Side-chain recognition by a minibinder against a bacterial aldose 1-epimerase family protein

An aspartate lay among the arginines, prolines and aromatic residues that lined the binding site on this bacterial aldose 1-epimerase family protein. The site consisted mostly of loops, and its partner was a helical minibinder of 80 residues. All structures and binding effects described here were computed, and none was measured in a laboratory.

Target sequence: MDIHRLHLDTPKGSSAPSRSAPSLGATISAAISAAGAELQSLRFGDAEVLWDAGPLWPRHAPLLFPIVGTLKGGSGFALPRHGFARDHAFAWISRSENACVLELRDDAETRACYPFPFQLRVSYSLDEAGFHMGLELRNPGEGPLPASLGLHPAFRWPLAPGLAKSAHRLVFDEQEPGPLRRLDHEGLLTPAQHPTPILDRVLPLHDGLFSEDALLFLEPRSQGLRLEAEGGPALAFQWEGFQHLGIWAKPAEGPEAGPGFLCIEPWSGYADPADWNGAFSDKPGSFVLAPGGSRRWSFGISRA

Starting binder sequence: SFREFLLARMDDEQKERFEEFVAEFKEKFPEVSEEQIYSLQMSMYFRLGGDADAMLDELTPELREAAAEGSPSQLLDYLR

Folding the sequences together gives this model.
Amino acid sequence: MDIHRLHLDTPKGSSAPSRSAPSLGATISAAISAAGAELQSLRFGDAEVLWDAGPLWPRHAPLLFPIVGTLKGGSGFALPRHGFARDHAFAWISRSENACVLELRDDAETRACYPFPFQLRVSYSLDEAGFHMGLELRNPGEGPLPASLGLHPAFRWPLAPGLAKSAHRLVFDEQEPGPLRRLDHEGLLTPAQHPTPILDRVLPLHDGLFSEDALLFLEPRSQGLRLEAEGGPALAFQWEGFQHLGIWAKPAEGPEAGPGFLCIEPWSGYADPADWNGAFSDKPGSFVLAPGGSRRWSFGISRA
Amino acid sequence: SFREFLLARMDDEQKERFEEFVAEFKEKFPEVSEEQIYSLQMSMYFRLGGDADAMLDELTPELREAAAEGSPSQLLDYLR
Repeated sequence: MDIHRLHLDTPKGSSAPSRSAPSLGATISAAISAAGAELQSLRFGDAEVLWDAGPLWPRHAPLLFPIVGTLKGGSGFALPRHGFARDHAFAWISRSENACVLELRDDAETRACYPFPFQLRVSYSLDEAGFHMGLELRNPGEGPLPASLGLHPAFRWPLAPGLAKSAHRLVFDEQEPGPLRRLDHEGLLTPAQHPTPILDRVLPLHDGLFSEDALLFLEPRSQGLRLEAEGGPALAFQWEGFQHLGIWAKPAEGPEAGPGFLCIEPWSGYADPADWNGAFSDKPGSFVLAPGGSRRWSFGISRA
Repeated sequence: SFREFLLARMDDEQKERFEEFVAEFKEKFPEVSEEQIYSLQMSMYFRLGGDADAMLDELTPELREAAAEGSPSQLLDYLR
């Protein structure tokens, strides 16, 4: 496995008071795989906050490109769910103790299923404010580049040993009126709209939320949220450049269900609507980069 | 289609192995659609650097392990 490790020594501000300090330390470390440019570990002190790709779900934090979710069958391109980037090796552009940059460019194999030139750069860095991920997609071609892009990081739920899953909640930066959207059993977006489960910016967490798969918000107002354990640690998340938000976990089954994960998924794009029947270039949620154009996204994580 | 993508990259021996894998998967787990099987294969094909033999070599023991456990879920969760 081609892995680069990032480390930030104890920052000067690491002794400042934090609700997370008993469980999540001030030093930061991360592990990045060239396979999919995937974040595979994020530690605050000795505490791992990222899901470990255990039996419940065999991924950590996949990067989604050039589609998010499932394409409806029929015509267009043969793209697997969530695209090919998470399964492709990226090239290292630069590596240091506290930062790295990776790049994926189109090649013969990607063009056989997605016939567009592209350059996708992913940067990771650590500083006193926390963990930072940046993405830049460039269209080096002479035609329009239709795409989607998303993040799919999974965090441990519960956040630390000894905490109950039911003691956790999400606190959104803004009121989130919904509507809530869902996927069908084939992973396509259903037309139904449901009342938001988020009240006064808070979503109390429990496995029942995910009994009908992911929670999707196609028009969220927030650009950040906190994952909080009652009277315990918290992680703060901030993102920019994304239009949609997914929240997902695999519900625990039976009384012997162990610790799990919670995905916080900012997206620019989403799964095909179940009743949609159009061309890939008109796919709902997709964006289009003009020739020579570029687009940027960012995602940040800090202990709160 | 995923099937057409994969077959275009295979010689006759690899195509035979490919078809045998799909048949075994459907026999063990008839509830799983062919499109899911092909999507899994395509995902693994990319992960292994575009190598059809490596993809089949990786997936075959995983399918047999899933069959011994009685569930395709760990294997298909790779697609989630």

In the starting model, binder helix 3 met that aspartate, D87, through S43 and R47. Helix 1 reached the target's P80, E109 and C113, while helix 5 and the tail lay against the target's W57 to R59, R86, W248 and K250. Each variant was compared with the baseline, the best design up to that point.

1. With R9P, F46G and R80M, the binder was predicted to bind far less avidly. No reliable pose emerged. The original side chains had supplied salt bridges to the target's E109 and D213 and aromatic packing against its F84 and H88. Proline and glycine also tend to destabilize helices, so the fold may have suffered too.

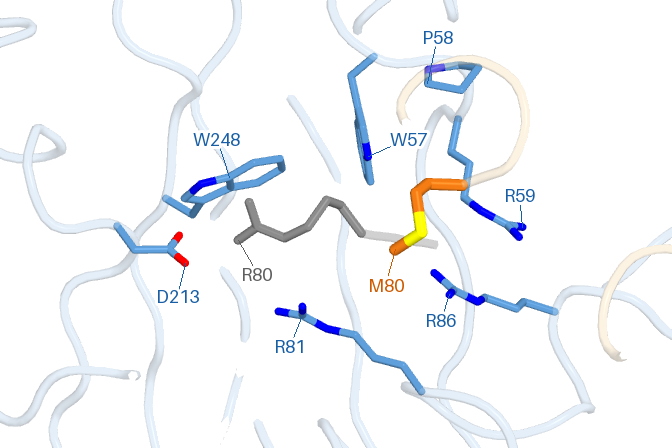
R80M laid onto the earlier pose near target R81, D213 and W248, with the old side chain gray, the new one orange and target residues blue. Here and below, any dashes link polar atoms that lie close in one sampled model; some don't hold up in repeat predictions, and the text doesn't count them.

2. For M42L, the model indicated essentially unaltered binding. Leucine in helix 3 kept methionine's packing on the target's P80, although both it and binder F46 lost touch with the target's C113. Those lost contacts apparently mattered little, and methionine was retained.

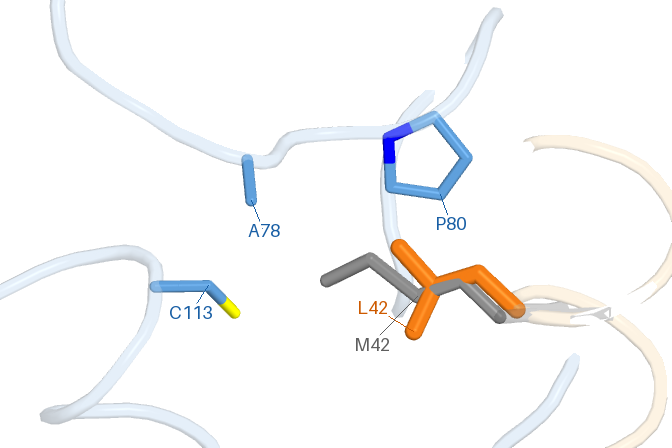
M42L beside target A78, P80 and C113.

3. Relative to the baseline, S39I, R47K and D77F greatly weakened the predicted association. The variant could not be placed with confidence. Binder S39 had only grazed the target, but R47 had formed a salt bridge with the target's D87, and D77 another with its K250. Lysine preserved the charge at position 47, whereas phenylalanine removed it at 77.

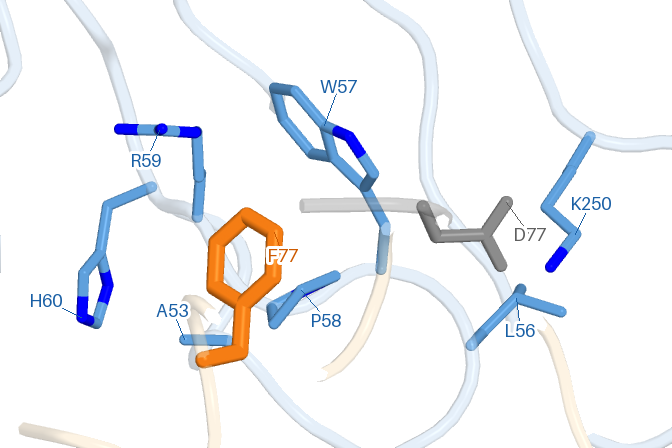
D77F laid onto the earlier pose near target W57, P58 and K250.

4. When M42W, R47H and Y78F were present, the modelled hold loosened sharply. Histidine still hydrogen-bonded to the target's D87 but made no salt bridge. Tryptophan reached the target's F84, while binder F46 lost F84 and C113, which suggested crowding. F78 in helix 5 kept the tyrosine's contacts and added packing on the target's D87.

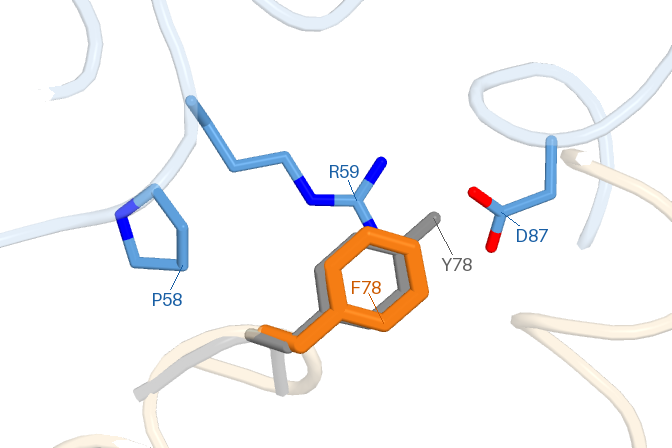
Y78F beside target P58, R59 and D87.

5. A binder carrying S43N, F46H and R80N was expected to bind much less tightly. N43 hydrogen-bonded to the target's R86 in place of D87, and N80 gave up the salt bridge to its D213. The more polar H46 packed on the target's P80 and F84 but left D87, H88, E109 and C113, plausibly a poor exchange for phenylalanine's broad contact.

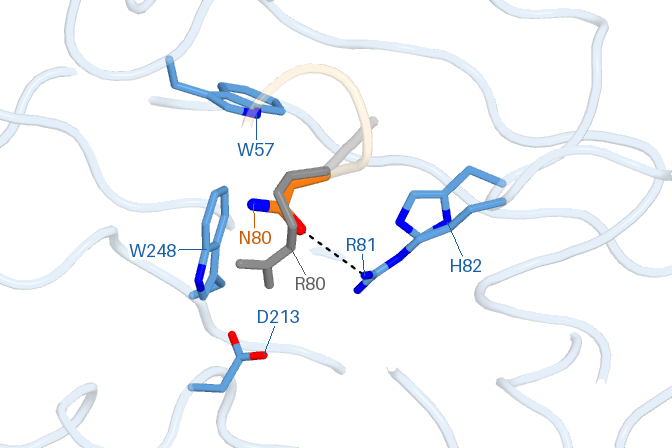
R80N near target W57, R81, D213 and W248.

6. The calculation for S1D, R3F and F5R gave severely impaired binding. No dependable pose was found. Of these binder positions, only F5 had packed firmly, against the target's A112 and C113. Placing a charge on that nonpolar patch was a likely cause, though it was not tested alone.

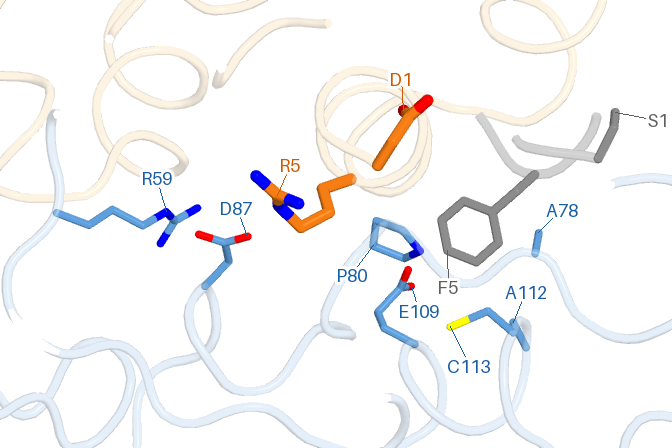
F5R and S1D laid onto the earlier pose near target A78, A112 and C113.

7. Against the baseline, D77F alone weakened the computed association drastically. Again the pose was unresolved. The aspartate in helix 5 had packed on the target's P58 and paired with its K250, a charge that phenylalanine could not complement. This mutation could by itself have accounted for the result of variant 3.

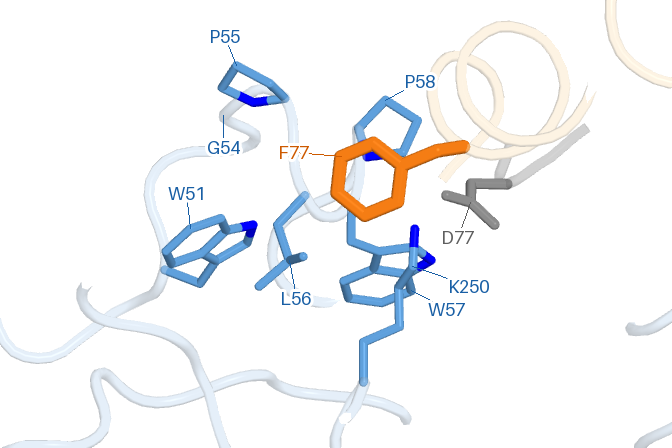
D77F laid onto the earlier pose near target L56, W57, P58 and K250.

8. Once K28Y was introduced, the predicted hold tightened. Neither lysine nor tyrosine at this helix 2 position made steady contact with the target, so the contacts offered no explanation. K28Y was carried into the baseline.

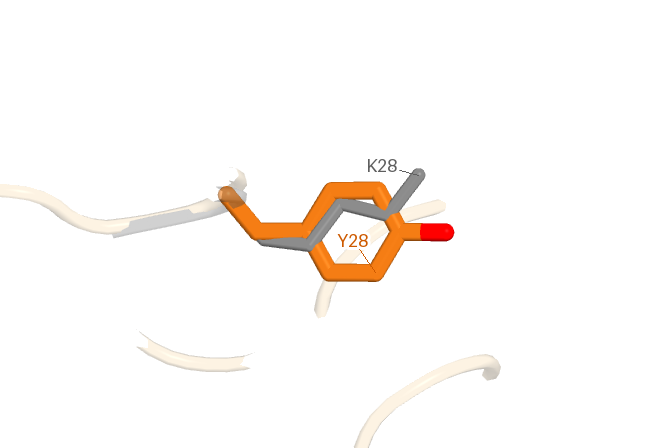
K28Y, with no target residue close enough to be drawn.

9. With S39D, the binder was modelled as binding less avidly. Where serine in helix 3 had scarcely reached the target, aspartate packed on its P80 and hydrogen-bonded to the backbone of its R81. Binder S43 and Y78 also gained hydrogen bonds, to the target's R59 and R86 respectively. These added contacts did not account for the decline, and the baseline stood.

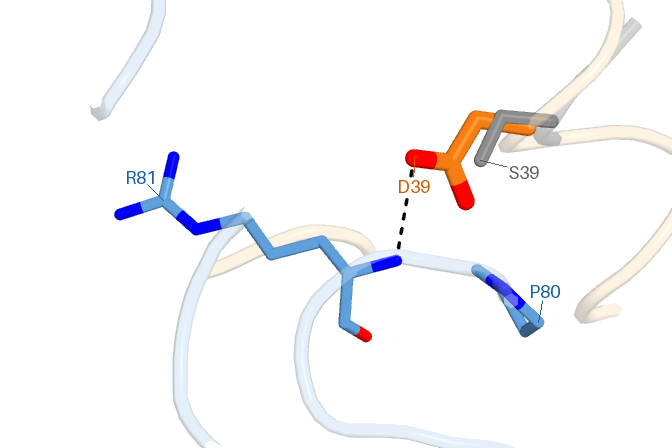
S39D beside target P80 and R81.

10. Model output for S43N, L79W and R80M pointed to greatly impaired binding. N43 lost the hydrogen bond to the target's D87, and M80 the salt bridge to its D213. W79 packed on the target's P58 but gave up a backbone hydrogen bond to R86, and binder R47 lost its bond to the same residue. The bulky ring may have shifted the end of helix 5.

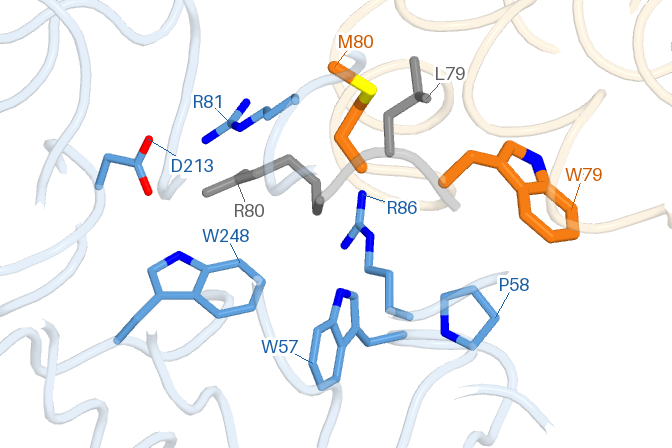
R80M and L79W near target P58, R81, R86 and W248.

11. Compared with the baseline, F2R, F5L and L79Y weakened the predicted association. R2 hydrogen-bonded to the backbone of the target's L71 and L79 but lost phenylalanine's packing on L79 and P80. Binder L5 still covered the target's A112 and C113, and Y79 kept the backbone bond to its R86. Lost nonpolar contact in helix 1 was one possible cause.

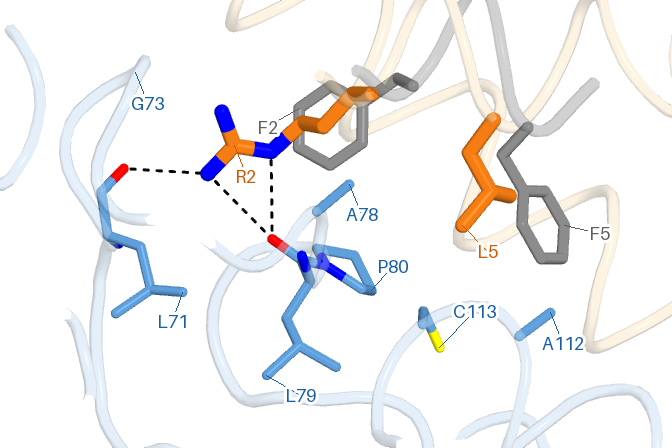
F2R and F5L near target L71, A78, L79, P80, A112 and C113.

12. With D11N, S39D and Q41M in place, the computed hold tightened. D39 met the target's P80 and R81 as in variant 9, while binder positions 11 and 41 made no steady target contact before or after. Since S39D alone had been unfavorable, the gain seemed to depend on one or both of its companions, perhaps acting within the binder. All three joined the baseline.

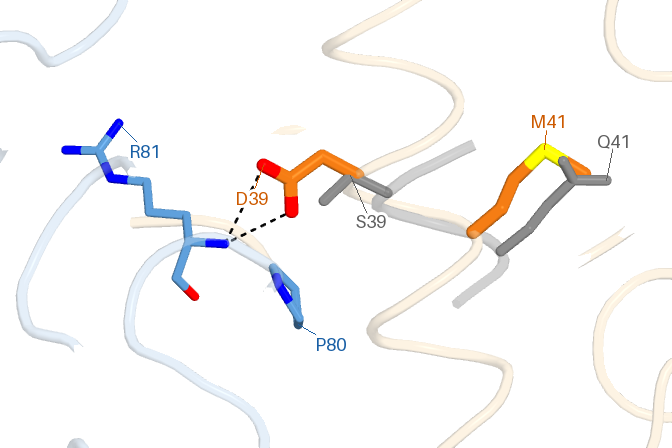
S39D and Q41M, with target P80 and R81.

13. The binder bearing M42L, S43H and R80A was expected to bind less avidly. L42 lost the target's A78. H43 kept a hydrogen bond to the target's D87 and exchanged R59 for contacts with P80, R81 and R86. A80 retained packing on the target's W57 and W248 but lost the D213 salt bridge. No single cause could be assigned.

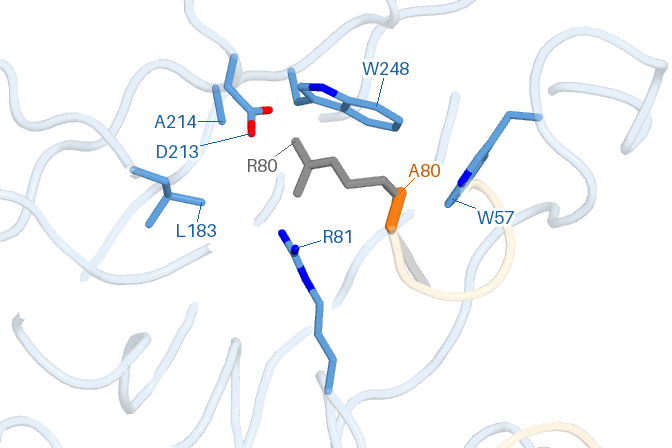
R80A near target W57, R81, D213 and W248.

14. For F2M, M44R and R80V, the model indicated improved binding. M2 kept phenylalanine's packing on the target's A78 and P80, though not L79, and binder position 44 remained without steady contact. V80 packed on the target's W248, kept the backbone hydrogen bond to R86 and added one to W57. It lost the D213 salt bridge but also removed a positive charge from beside the target's R81, which may have compensated. All three were carried forward, their individual contributions unknown.

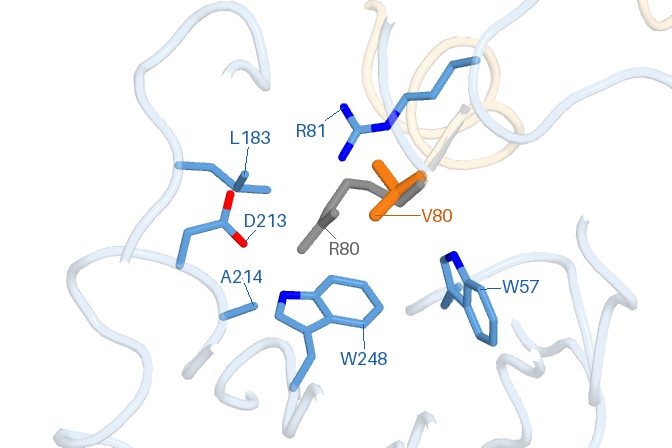
R80V near target W57, R81, D213 and W248.

15. Relative to the baseline, D39Y, S43N and D77W greatly weakened the modelled association. Y39 lost the hydrogen bond to the target's R81 backbone, whereas N43 kept its bond to D87. W77 packed widely on the target's W57, P58, W248 and K250 but made no salt bridge. As with D77F, an aromatic ring appeared to be a poor substitute for the carboxylate.

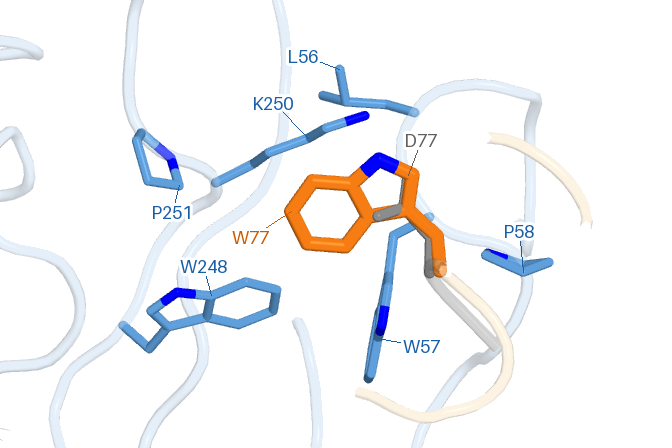
D77W among target W57, P58, W248 and K250.

16. When Y45Q, D77I and L79F were present, the predicted hold loosened sharply. Q45 lost tyrosine's contacts with the target's E109, and the salt bridge from binder R9 to E109 also disappeared. I77 packed on the target's W57 and P58 without engaging K250. F79 kept its backbone bond to the target's R86, but binder R47 and V80 lost theirs. Polar anchors had thus been removed from separate parts of the site.

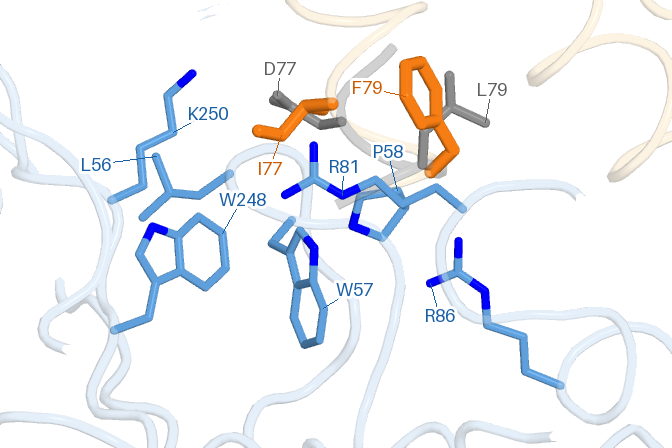
D77I and L79F near target W57, P58, R86 and K250.

The best design overall was variant 14, which carried F2M, D11N, K28Y, S39D, Q41M, M44R and R80V. Its interface was modelled with confidence, and it was predicted to bind far better than the starting design.

Final binder sequence: SMREFLLARMNDEQKERFEEFVAEFKEYFPEVSEEQIYDLMMSRYFRLGGDADAMLDELTPELREAAAEGSPSQLLDYLV

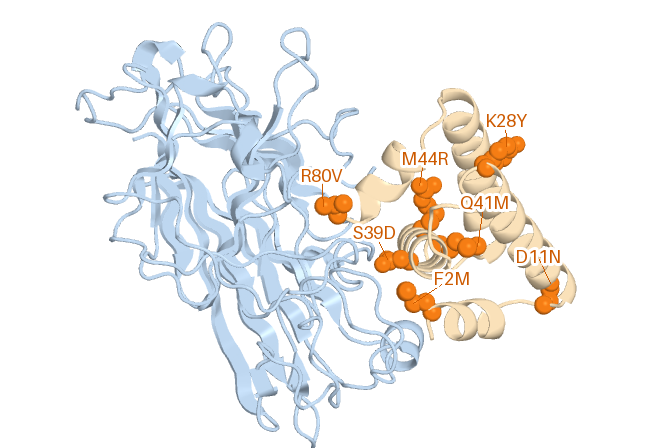
The final complex, with the target pale blue, the binder pale orange and side chains that differ from the start shown as orange spheres.

The predictions most clearly favored an aspartate at binder position 77, opposite the target's K250, since every variant with a hydrophobic residue there fared far worse. On evidence from combined mutations, they also favored binder S43 and R47 against the target's D87, and R9 and Y45 against its E109. Nonpolar packing came from binder F46 on the target's F84 and H88, F5 on A112 and C113, and M2 and M42 on A78 and P80, with leucine tolerated at 42. Binder residues 77 to 80 hydrogen-bonded through their backbone to the target's W57, R59 and R86, and valine could serve at 80, against W248. Aspartate at binder position 39 was favored only alongside other mutations.

The computed results argued against combinations that put charges at binder positions 2 or 5, bulky rings at 79, or glycine or histidine at 46. Added contacts did not assure a better prediction, and every predicted gain included a mutation at a position with no steady target contact.